# Reading a nanobody interface on a PqqD family protein

The target is a PqqD family protein from Halobacteriovorax, possibly a single domain of it: MSELQINEGLKLQKCDDVVSRKNANDIIVLMKMDDSSSFFKINGVAAEVWDLLSDGKSVKEVLDQLEGEYNVTREVLLGDVSKLITQLVDKNLAVTA

The starting binder is a nanobody of 126 residues: EVQLLESGGGLVQAGDSLRLSCAASGRTSGIFMAGWFRQAPGKEREFVAAITSVLGFTYYADSVKGRFTISRDNAKNTVYLQMNSLKPEDTAIYYCAATTNVTIFGGLPEEKVNYWGQGTQVTVSS

Predicted structure:
């Protein structure tokens, strides 16, 4: 797997071969058009983060918007957002831009 | 300076459900992941489940997947473990655990735990 360096300037773009949809429970499902056997579910705050990143926001802008909504340090927030980004990139669902 | 208080343990029959709660107090803003470990008599403490503080990524031991669900209520600083389809082998002291170590990969290894609760007994009779 390629090693991903995550910094606050990072932006993300959904891969062109990935389908995104939101189901009735506001869960976002990502899966590759050619591989319906695996998919990635995103809900709750993670769905909010995905929406912001998909809209072209940088990691910094995501953290700035979410900071203060949760009683956590910025380091904890960045760590959790970084887990999401790493999973998306590792599964070839998104690329850094 | 973080205190973890478990509740909800007890004696139940095989096949029953039980919900554990873990309330965190003190300086909780640095908690990255929280979850549950358990220790059966004569056995090593083992990982059960964990959840990240904001985005809610969950991790489960294979032995509980499909039967246990971890969740959180950030407003109450409380983590829950819903235990369904309980078996006698689920009998153990269940410990709430929390880490302040930010890790991008993996779940909650025991060596990364910074805070432990005192434990709550769950007994499942056949």
């Amino acid at each position: 797997m390629s090693e991903l360096q995550i910094n606050e300037g990072l932006k993300l773009q959904k891969c062109d071969d990935v389908v995104s949809r939101k189901n009735a429970n506001d869960i976002i499902v990502l899966m590759k058009m050619d591989d319906s056997s695996s998919f990635f579910k995103i809900n709750g705050v993670a769905a909010e983060v995905w929406d912001l990143l998909s809209d072209g926001k940088s990691v910094k802008e995501v953290l700035d918007q979410l900071e203060g909504e949760y009683n956590v340090t910025r380091e904890v927030l960045l760590g959790d957002v970084s887990k999401l980004i790493t999973q998306l990139v590792d599964k070839n669902l998104a690329v850094t831009a | 300076e973080v205190q973890l208080l478990e509740s909800g343990g007890g004696l139940v029959q095989a096949g029953d459900s039980l919900r554990l709660s873990c309330a965190a107090s003190g300086r909780t803003s640095g908690i990255f992941m929280a979850g549950w470990f358990r220790q059966a008599p004569g056995k090593e403490r083992e990982f059960v489940a964990a959840i990240t503080s904001v985005l809610g990524f969950t991790y489960y031991a294979d032995s509980v997947k499909g039967r246990f669900t971890i969740s959180r209520d950030n407003a109450k600083n409380t983590v829950y473990l819903q235990m369904n389809s309980l078996k006698p082998e689920d009998t153990a002291i269940y410990y709430c655990a929390a880490t302040t170590n930010v890790t991008i990969f993996g779940g909650l290894p025991e060596e990364k735990v910074n805070y432990w609760g005192q434990g709550t007994q769950v007994t499942v009779s056949s």

The site is mostly helical, centred on the target's Asp80 and Lys83. The nanobody's CDR2 hydrogen-bonds to both and reaches a hydrophobic patch that includes the target's Ala46, Val81 and Leu84. CDR1 meets the target's loop at Asn71 to Thr73, while CDR3 lies along the helix.

Every structure and every effect on binding here comes from a prediction model, not from measurement. Numbering runs sequentially along each chain, without an antibody scheme. Substitutions are always in the nanobody, and each variant is compared with the parent sequence, the best design so far.

## 1. What does p.Ser53His/p.Gly56His do in CDR2?

Predicted binding is essentially unchanged, so the parent sequence stays. His53 rests against the target's Val72, which serine only grazed. His56, like glycine, just brushes the target's Asp80. Both rings seem to fit without adding much.

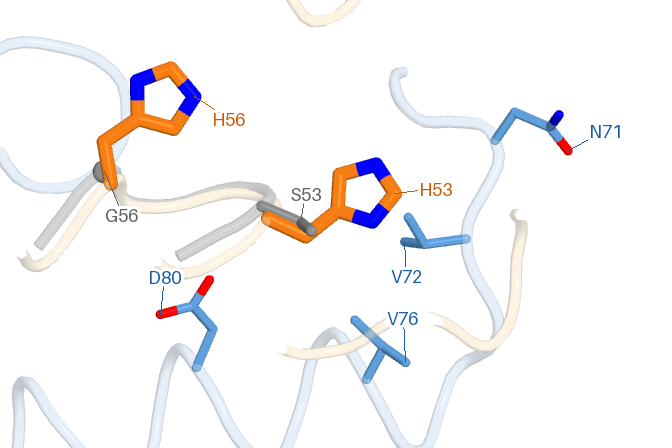
Close-up of p.Ser53His/p.Gly56His with the target's Asn71, Val72, Val76 and Asp80, showing old side chains in gray, new ones in orange and target residues in blue. Dashes in these pictures mark polar contacts in a single prediction; the text counts only contacts that most of the models share.

## 2. How does p.Tyr59Thr in CDR2 fare?

Predicted binding is stronger, and this becomes the parent sequence. Tyr59 hydrogen-bonded to the target's Lys83, whereas the shorter threonine makes no lasting contact. The contacts do not explain the gain, but that hydrogen bond appears dispensable.

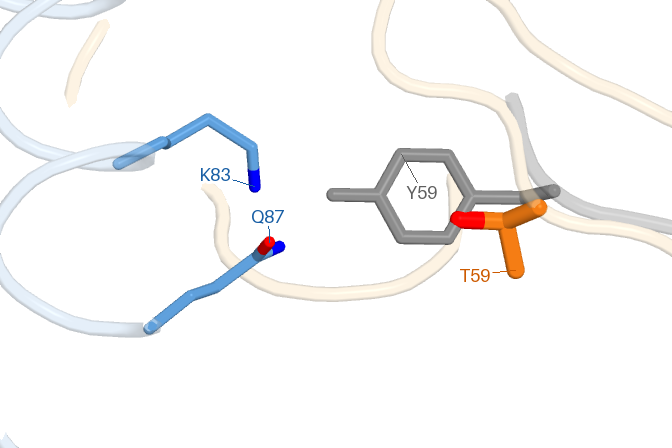
p.Tyr59Thr with the target's Lys83 and Gln87.

## 3. What follows from p.Ile31Leu in CDR1?

The modelled interaction gets weaker, and the substitution is dropped. Both isomers only skim the target's Val76, so contacts offer no explanation. Isoleucine's branching near the backbone may better suit the loop's shape.

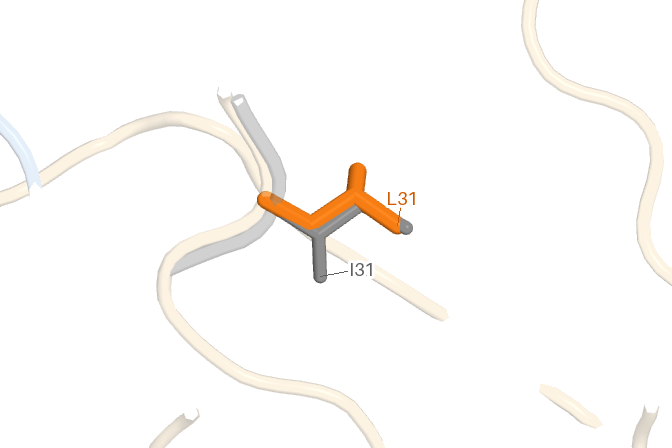
p.Ile31Leu, with no target residue near enough to draw.

## 4. What happens with p.Phe57Leu in CDR2?

The modelled interaction gets stronger, giving a new parent sequence. Leucine keeps phenylalanine's contacts with the target's Lys83 and Leu84 but gives up Gln87. The nanobody's Leu55 now reaches the target's Val49, and its Gly106 backbone hydrogen-bonds to the target's Lys83, which Phe32 in CDR1 leaves. A smaller hydrophobic side chain may let the loops settle more snugly.

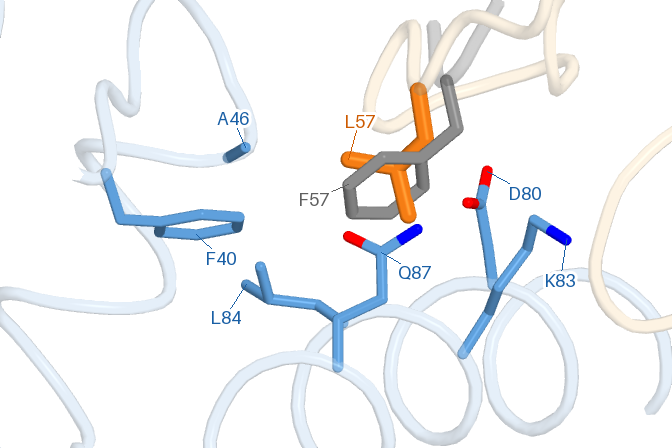
p.Phe57Leu with the target's Lys83, Leu84 and Gln87.

## 5. What about p.Ser29Leu/p.Leu57Phe, across CDR1 and CDR2?

Predicted binding is much weaker, and the parent sequence stands. Leu29 preserves serine's contacts with the target's Asn71 and Val72 and its backbone hydrogen bond to Thr73. Phe57 regains the target's Gln87, while the nanobody's Gly106 loses its hydrogen bond. Undoing variant 4 probably contributes, but Leu29's share is unknown.

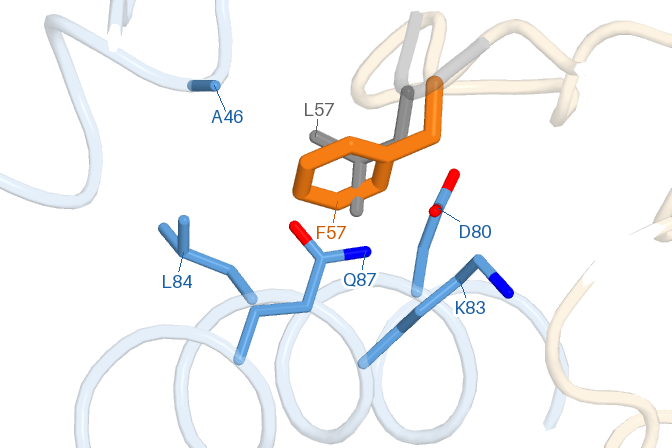
p.Leu57Phe with the target's Lys83, Leu84 and Gln87.

## 6. What does p.Phe32Lys/p.Gly106Glu do in CDR1 and CDR3?

The modelled interaction gets far weaker, with no reliable placement, and the pair is discarded. Phe32 covered the target's Gly79 and Asp80, and Gly106 bonded to its Lys83. Opposite charges look attractive beside Asp80 and Lys83, but may not repay lost packing and backbone flexibility. Either substitution could be responsible.

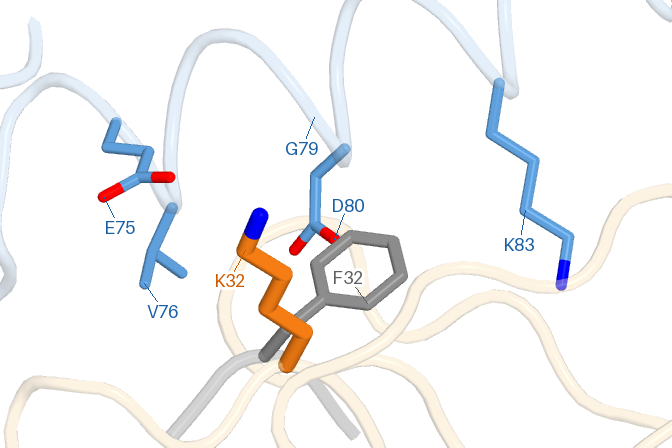
p.Phe32Lys with the target's Gly79, Asp80 and Lys83.

## 7. How does p.Leu55Met/p.Gly106Trp fare in CDR2 and CDR3?

Predicted binding is much weaker, so neither is kept. Met55 retains leucine's contacts and, along with the nanobody's Val54, picks up the target's Val45. Trp106 touches the target's Met1 in place of glycine's bond to Lys83. Extra bulk may strain the fit at either position, despite the added contacts.

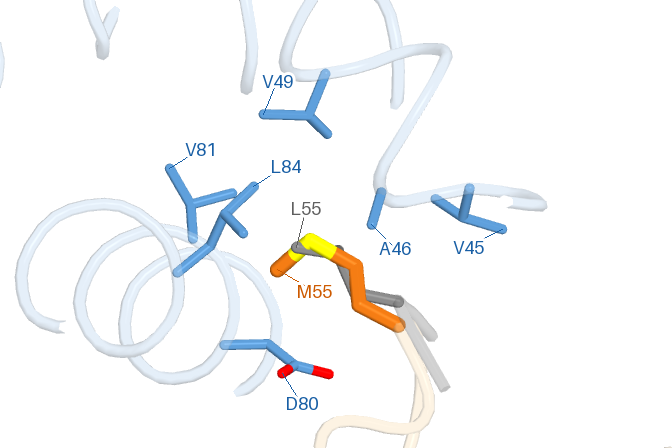
p.Leu55Met with the target's Val45, Ala46, Val49, Val81 and Leu84.

## 8. What comes of p.Gly30His in CDR1?

Predicted binding stays about level, and the parent sequence remains. Like glycine, histidine only grazes the target's Thr73 and Val76, suggesting spare room at the rim.

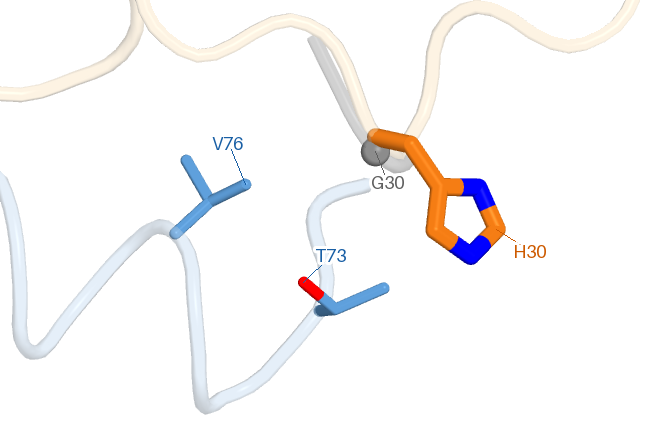
p.Gly30His with the target's Thr73 and Val76.

## 9. What happens with p.Ser53Gln/p.Leu57Arg in CDR2?

The modelled interaction gets far weaker, leaving no dependable pose, and the variant is set aside. Ser53 was peripheral, whereas Leu57 lay against the target's Lys83 and Leu84. Arginine would bring positive charge beside a lysine and a hydrophobic surface, making it the likelier cause, though it is not tested alone.

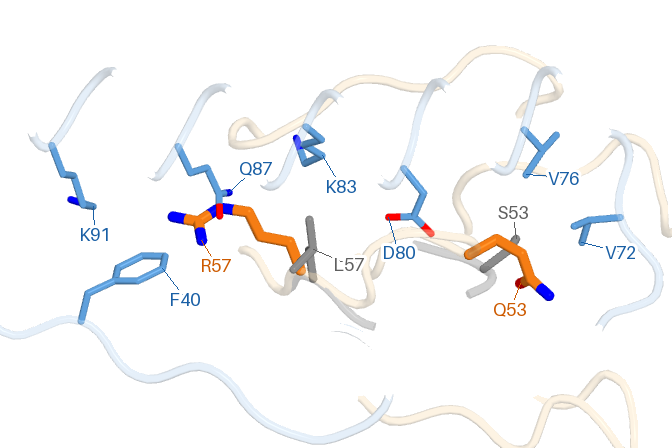
p.Ser53Gln/p.Leu57Arg laid onto the earlier design's pose, with the target's Val72, Asp80, Lys83 and Gln87.

## 10. What does p.Gly106Tyr do in CDR3?

Predicted binding is about the same, and glycine stays. Tyrosine exchanges the backbone hydrogen bond to the target's Lys83 for a hydrogen bond to its Asp90, apparently an even trade. Size alone at position 106 is therefore an unlikely explanation for variants 6 and 7.

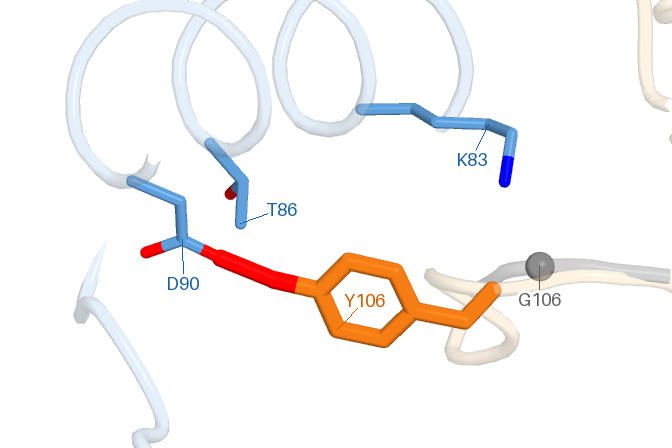
p.Gly106Tyr with the target's Lys83, Thr86 and Asp90.

## 11. And p.Gly30Thr in CDR1?

The modelled interaction holds steady, so the parent sequence is retained. Threonine keeps the same faint contact with the target's Thr73 and Val76, again suggesting a permissive position.

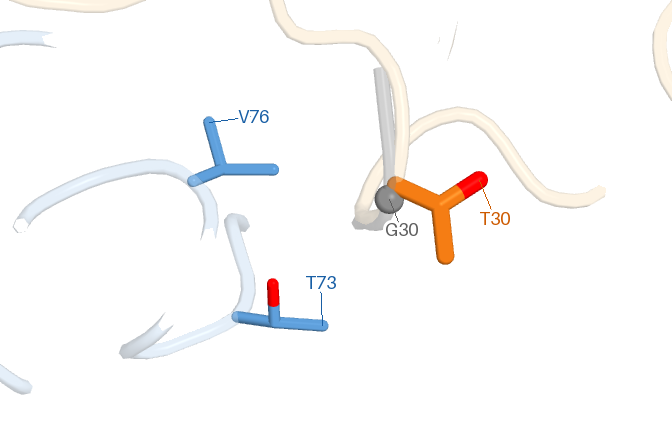
p.Gly30Thr with the target's Thr73 and Val76.

## 12. What follows from p.Thr103Ile/p.Phe105Asn in CDR3?

Predicted binding is stronger, and both pass into the parent sequence. Thr103 had no lasting contact, but Ile103 hydrogen-bonds through its backbone to the target's Lys83. Asn105 touches the target's Met1 instead of Lys83 and Thr86, while the nanobody's Ile104 gains packing against that lysine. The loop seems to refit around it, though neither substitution can be credited alone.

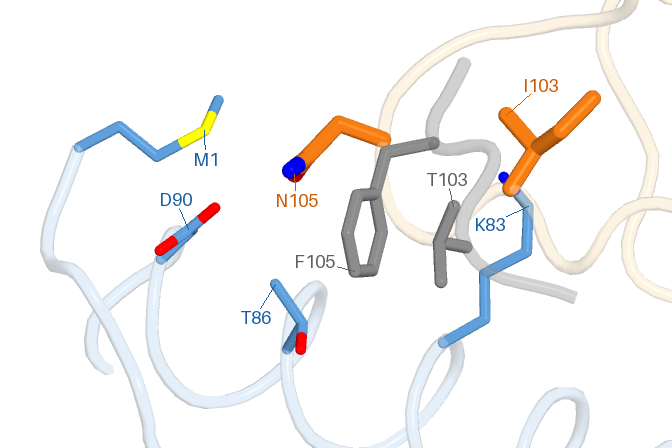
p.Thr103Ile/p.Phe105Asn with the target's Met1, Lys83, Thr86 and Asp90.

## 13. How does p.Thr52Pro fare in CDR2?

Predicted binding is much weaker, with no trustworthy pose, and threonine stays. Thr52 hydrogen-bonded to the target's Asp80 and nestled against Asp80 and Lys83. Proline has no hydrogen-bond donor and restricts the backbone, so it may both remove an anchor and distort the loop.

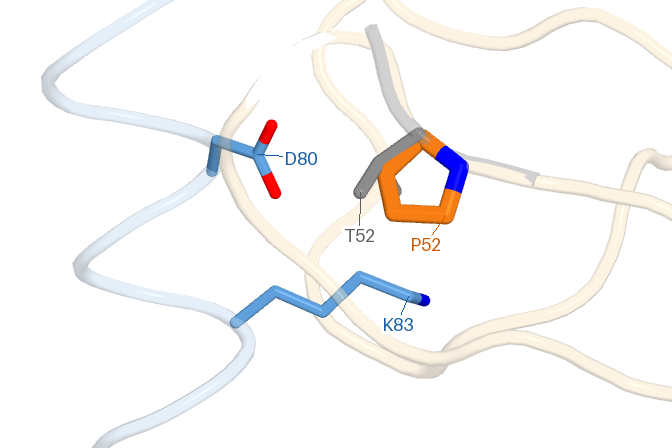
p.Thr52Pro laid onto the earlier design's pose, with the target's Asp80 and Lys83.

## 14. What about p.Leu57Phe/p.Ile104Asp, across CDR2 and CDR3?

The modelled interaction gets far weaker, and the pair is dropped. Phe57 again reaches the target's Gln87. Ile104 lay against the target's Ser82, Lys83 and Thr86, with a backbone bond to the lysine, but aspartate merely brushes Lys83. The nanobody's Asn105 and Gly106 also lose their contacts. CDR3 appears to loosen, and both substitutions may contribute.

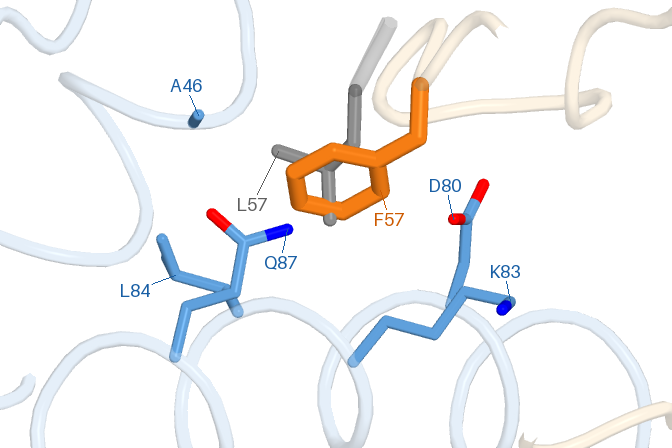
p.Leu57Phe with the target's Lys83, Leu84 and Gln87.

## 15. What does p.Gly56Asp do in CDR2?

Predicted binding hardly moves, and the parent sequence stands. Glycine grazed the target's Asp80, while aspartate makes no steady contact, so its charge probably stays in solvent.

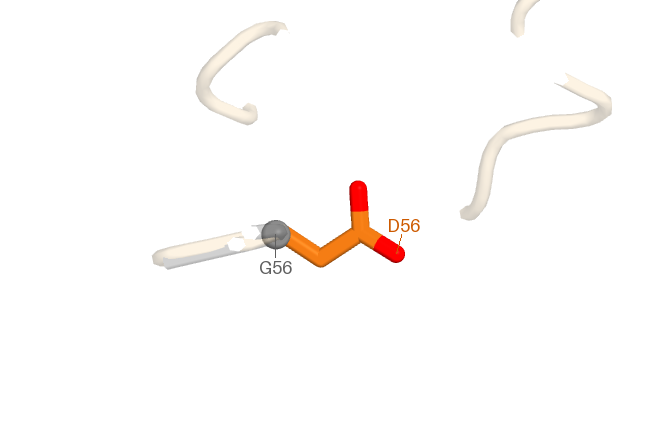
p.Gly56Asp, with no target residue near enough to draw.

## 16. What comes of p.Ser29Gly/p.Leu55Gln in CDR1 and CDR2?

Predicted binding is far weaker, the placement becomes uncertain, and neither is kept. Leu55 filled the patch formed by the target's Ala46, Val49, Val81 and Leu84, where a polar amide would plausibly be costly to bury. Gly29 might also loosen the backbone bonded to the target's Thr73. The two effects cannot be separated.

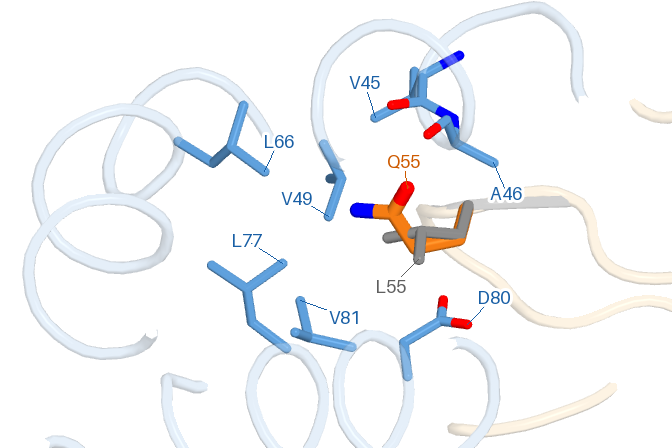
p.Leu55Gln laid onto the earlier design's pose, with the target's Val45, Ala46, Val49 and Val81.

## 17. What happens with p.Gly56Lys in CDR2?

The modelled interaction is much the same, so glycine remains. Lysine likewise only skims the target's Asp80, although the nanobody's Val54 picks up the target's Val45. Position 56 seems indifferent to either charge.

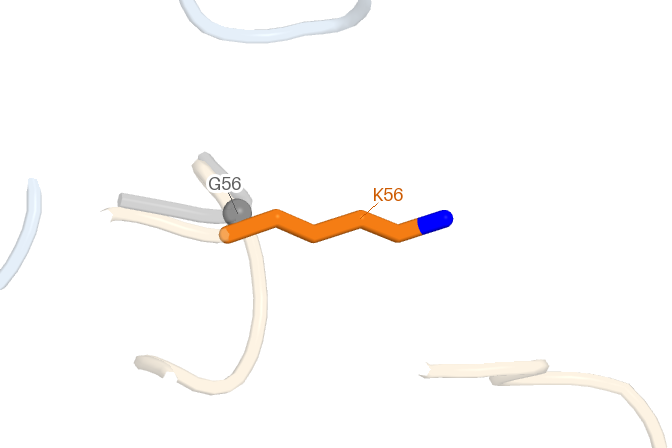
p.Gly56Lys, with no target residue near enough to draw.

## 18. How does p.Gly56Tyr/p.Leu57Asp fare in CDR2?

The modelled interaction gets much weaker, with no convincing pose, and the variant is discarded. Since peripheral position 56 has tolerated other side chains, suspicion falls on Asp57, without proof. It replaces a hydrophobic partner for the target's Leu84 and Lys83 with a short, charged group.

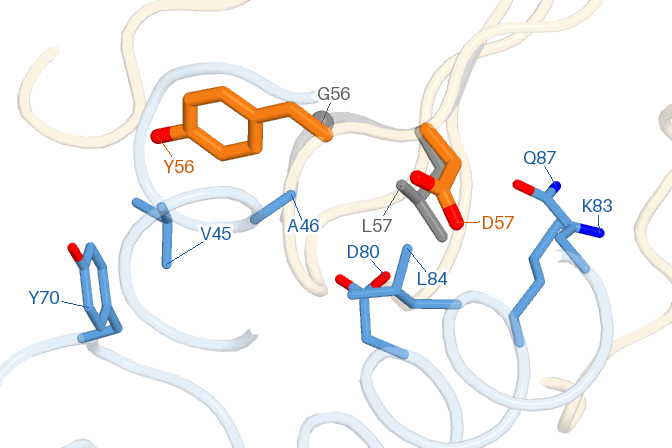
p.Gly56Tyr/p.Leu57Asp laid onto the earlier design's pose, with the target's Asp80, Lys83, Leu84 and Gln87.

## 19. What does p.Phe32Leu do in CDR1?

Predicted binding is far weaker, no reliable pose emerges, and phenylalanine stays. Its ring lay across the target's Gly79, Asp80 and Lys83. Glycine leaves a flat spot on a helix, which a broad ring probably covers better than leucine can.

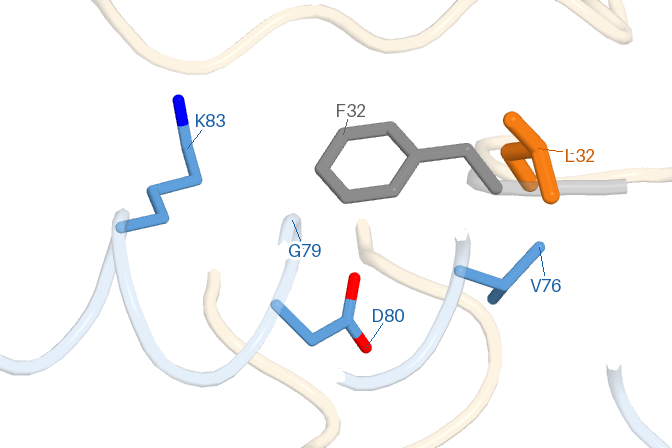
p.Phe32Leu with the target's Val76, Gly79, Asp80 and Lys83.

## What this target wants from a binder

The best design overall is variant 12, carrying p.Phe57Leu/p.Tyr59Thr/p.Thr103Ile/p.Phe105Asn. Its modelled interface is confident, and its predicted binding is much stronger than the start's.

Its sequence is: EVQLLESGGGLVQAGDSLRLSCAASGRTSGIFMAGWFRQAPGKEREFVAAITSVLGLTTYADSVKGRFTISRDNAKNTVYLQMNSLKPEDTAIYYCAATTNVIINGGLPEEKVNYWGQGTQVTVSS

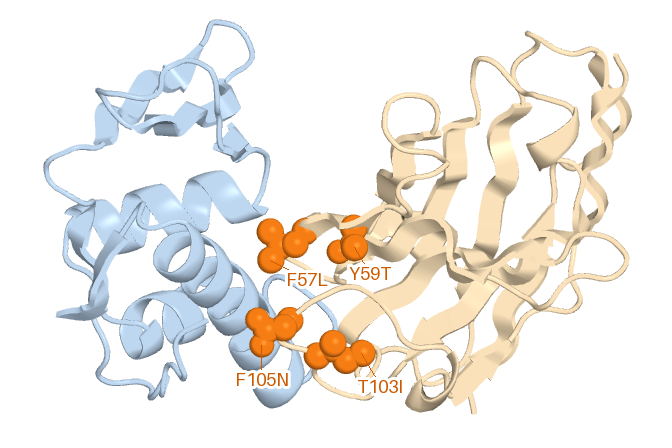
The final complex, with the target in pale blue, the binder in pale orange and side chains that differ from the start as orange spheres.

The predictions favor a binder that surrounds the target's Asp80 and Lys83. In CDR2, Thr52 and the backbones of Val54 and Leu55 hydrogen-bond to that aspartate. Leucines at 55 and 57 suit the target's hydrophobic surface around Leu84, and threonine is preferred to tyrosine at 59.

In CDR1, the predictions favor phenylalanine at 32 and isoleucine at 31, with Ser29 holding the target's loop through its backbone. In CDR3, they favor Ile103 together with Asn105, a hydrophobic Ile104, and backbone hydrogen bonds to the target's Lys83.

Binder positions 30, 53 and 56 accept some changes without predicted gain. Avoid proline at 52, leucine at 31 or 32, and phenylalanine at 57. On the less certain evidence of paired substitutions, also avoid polar or charged side chains at 32, 55, 57 and 104, even where an opposite charge on the target lies close by.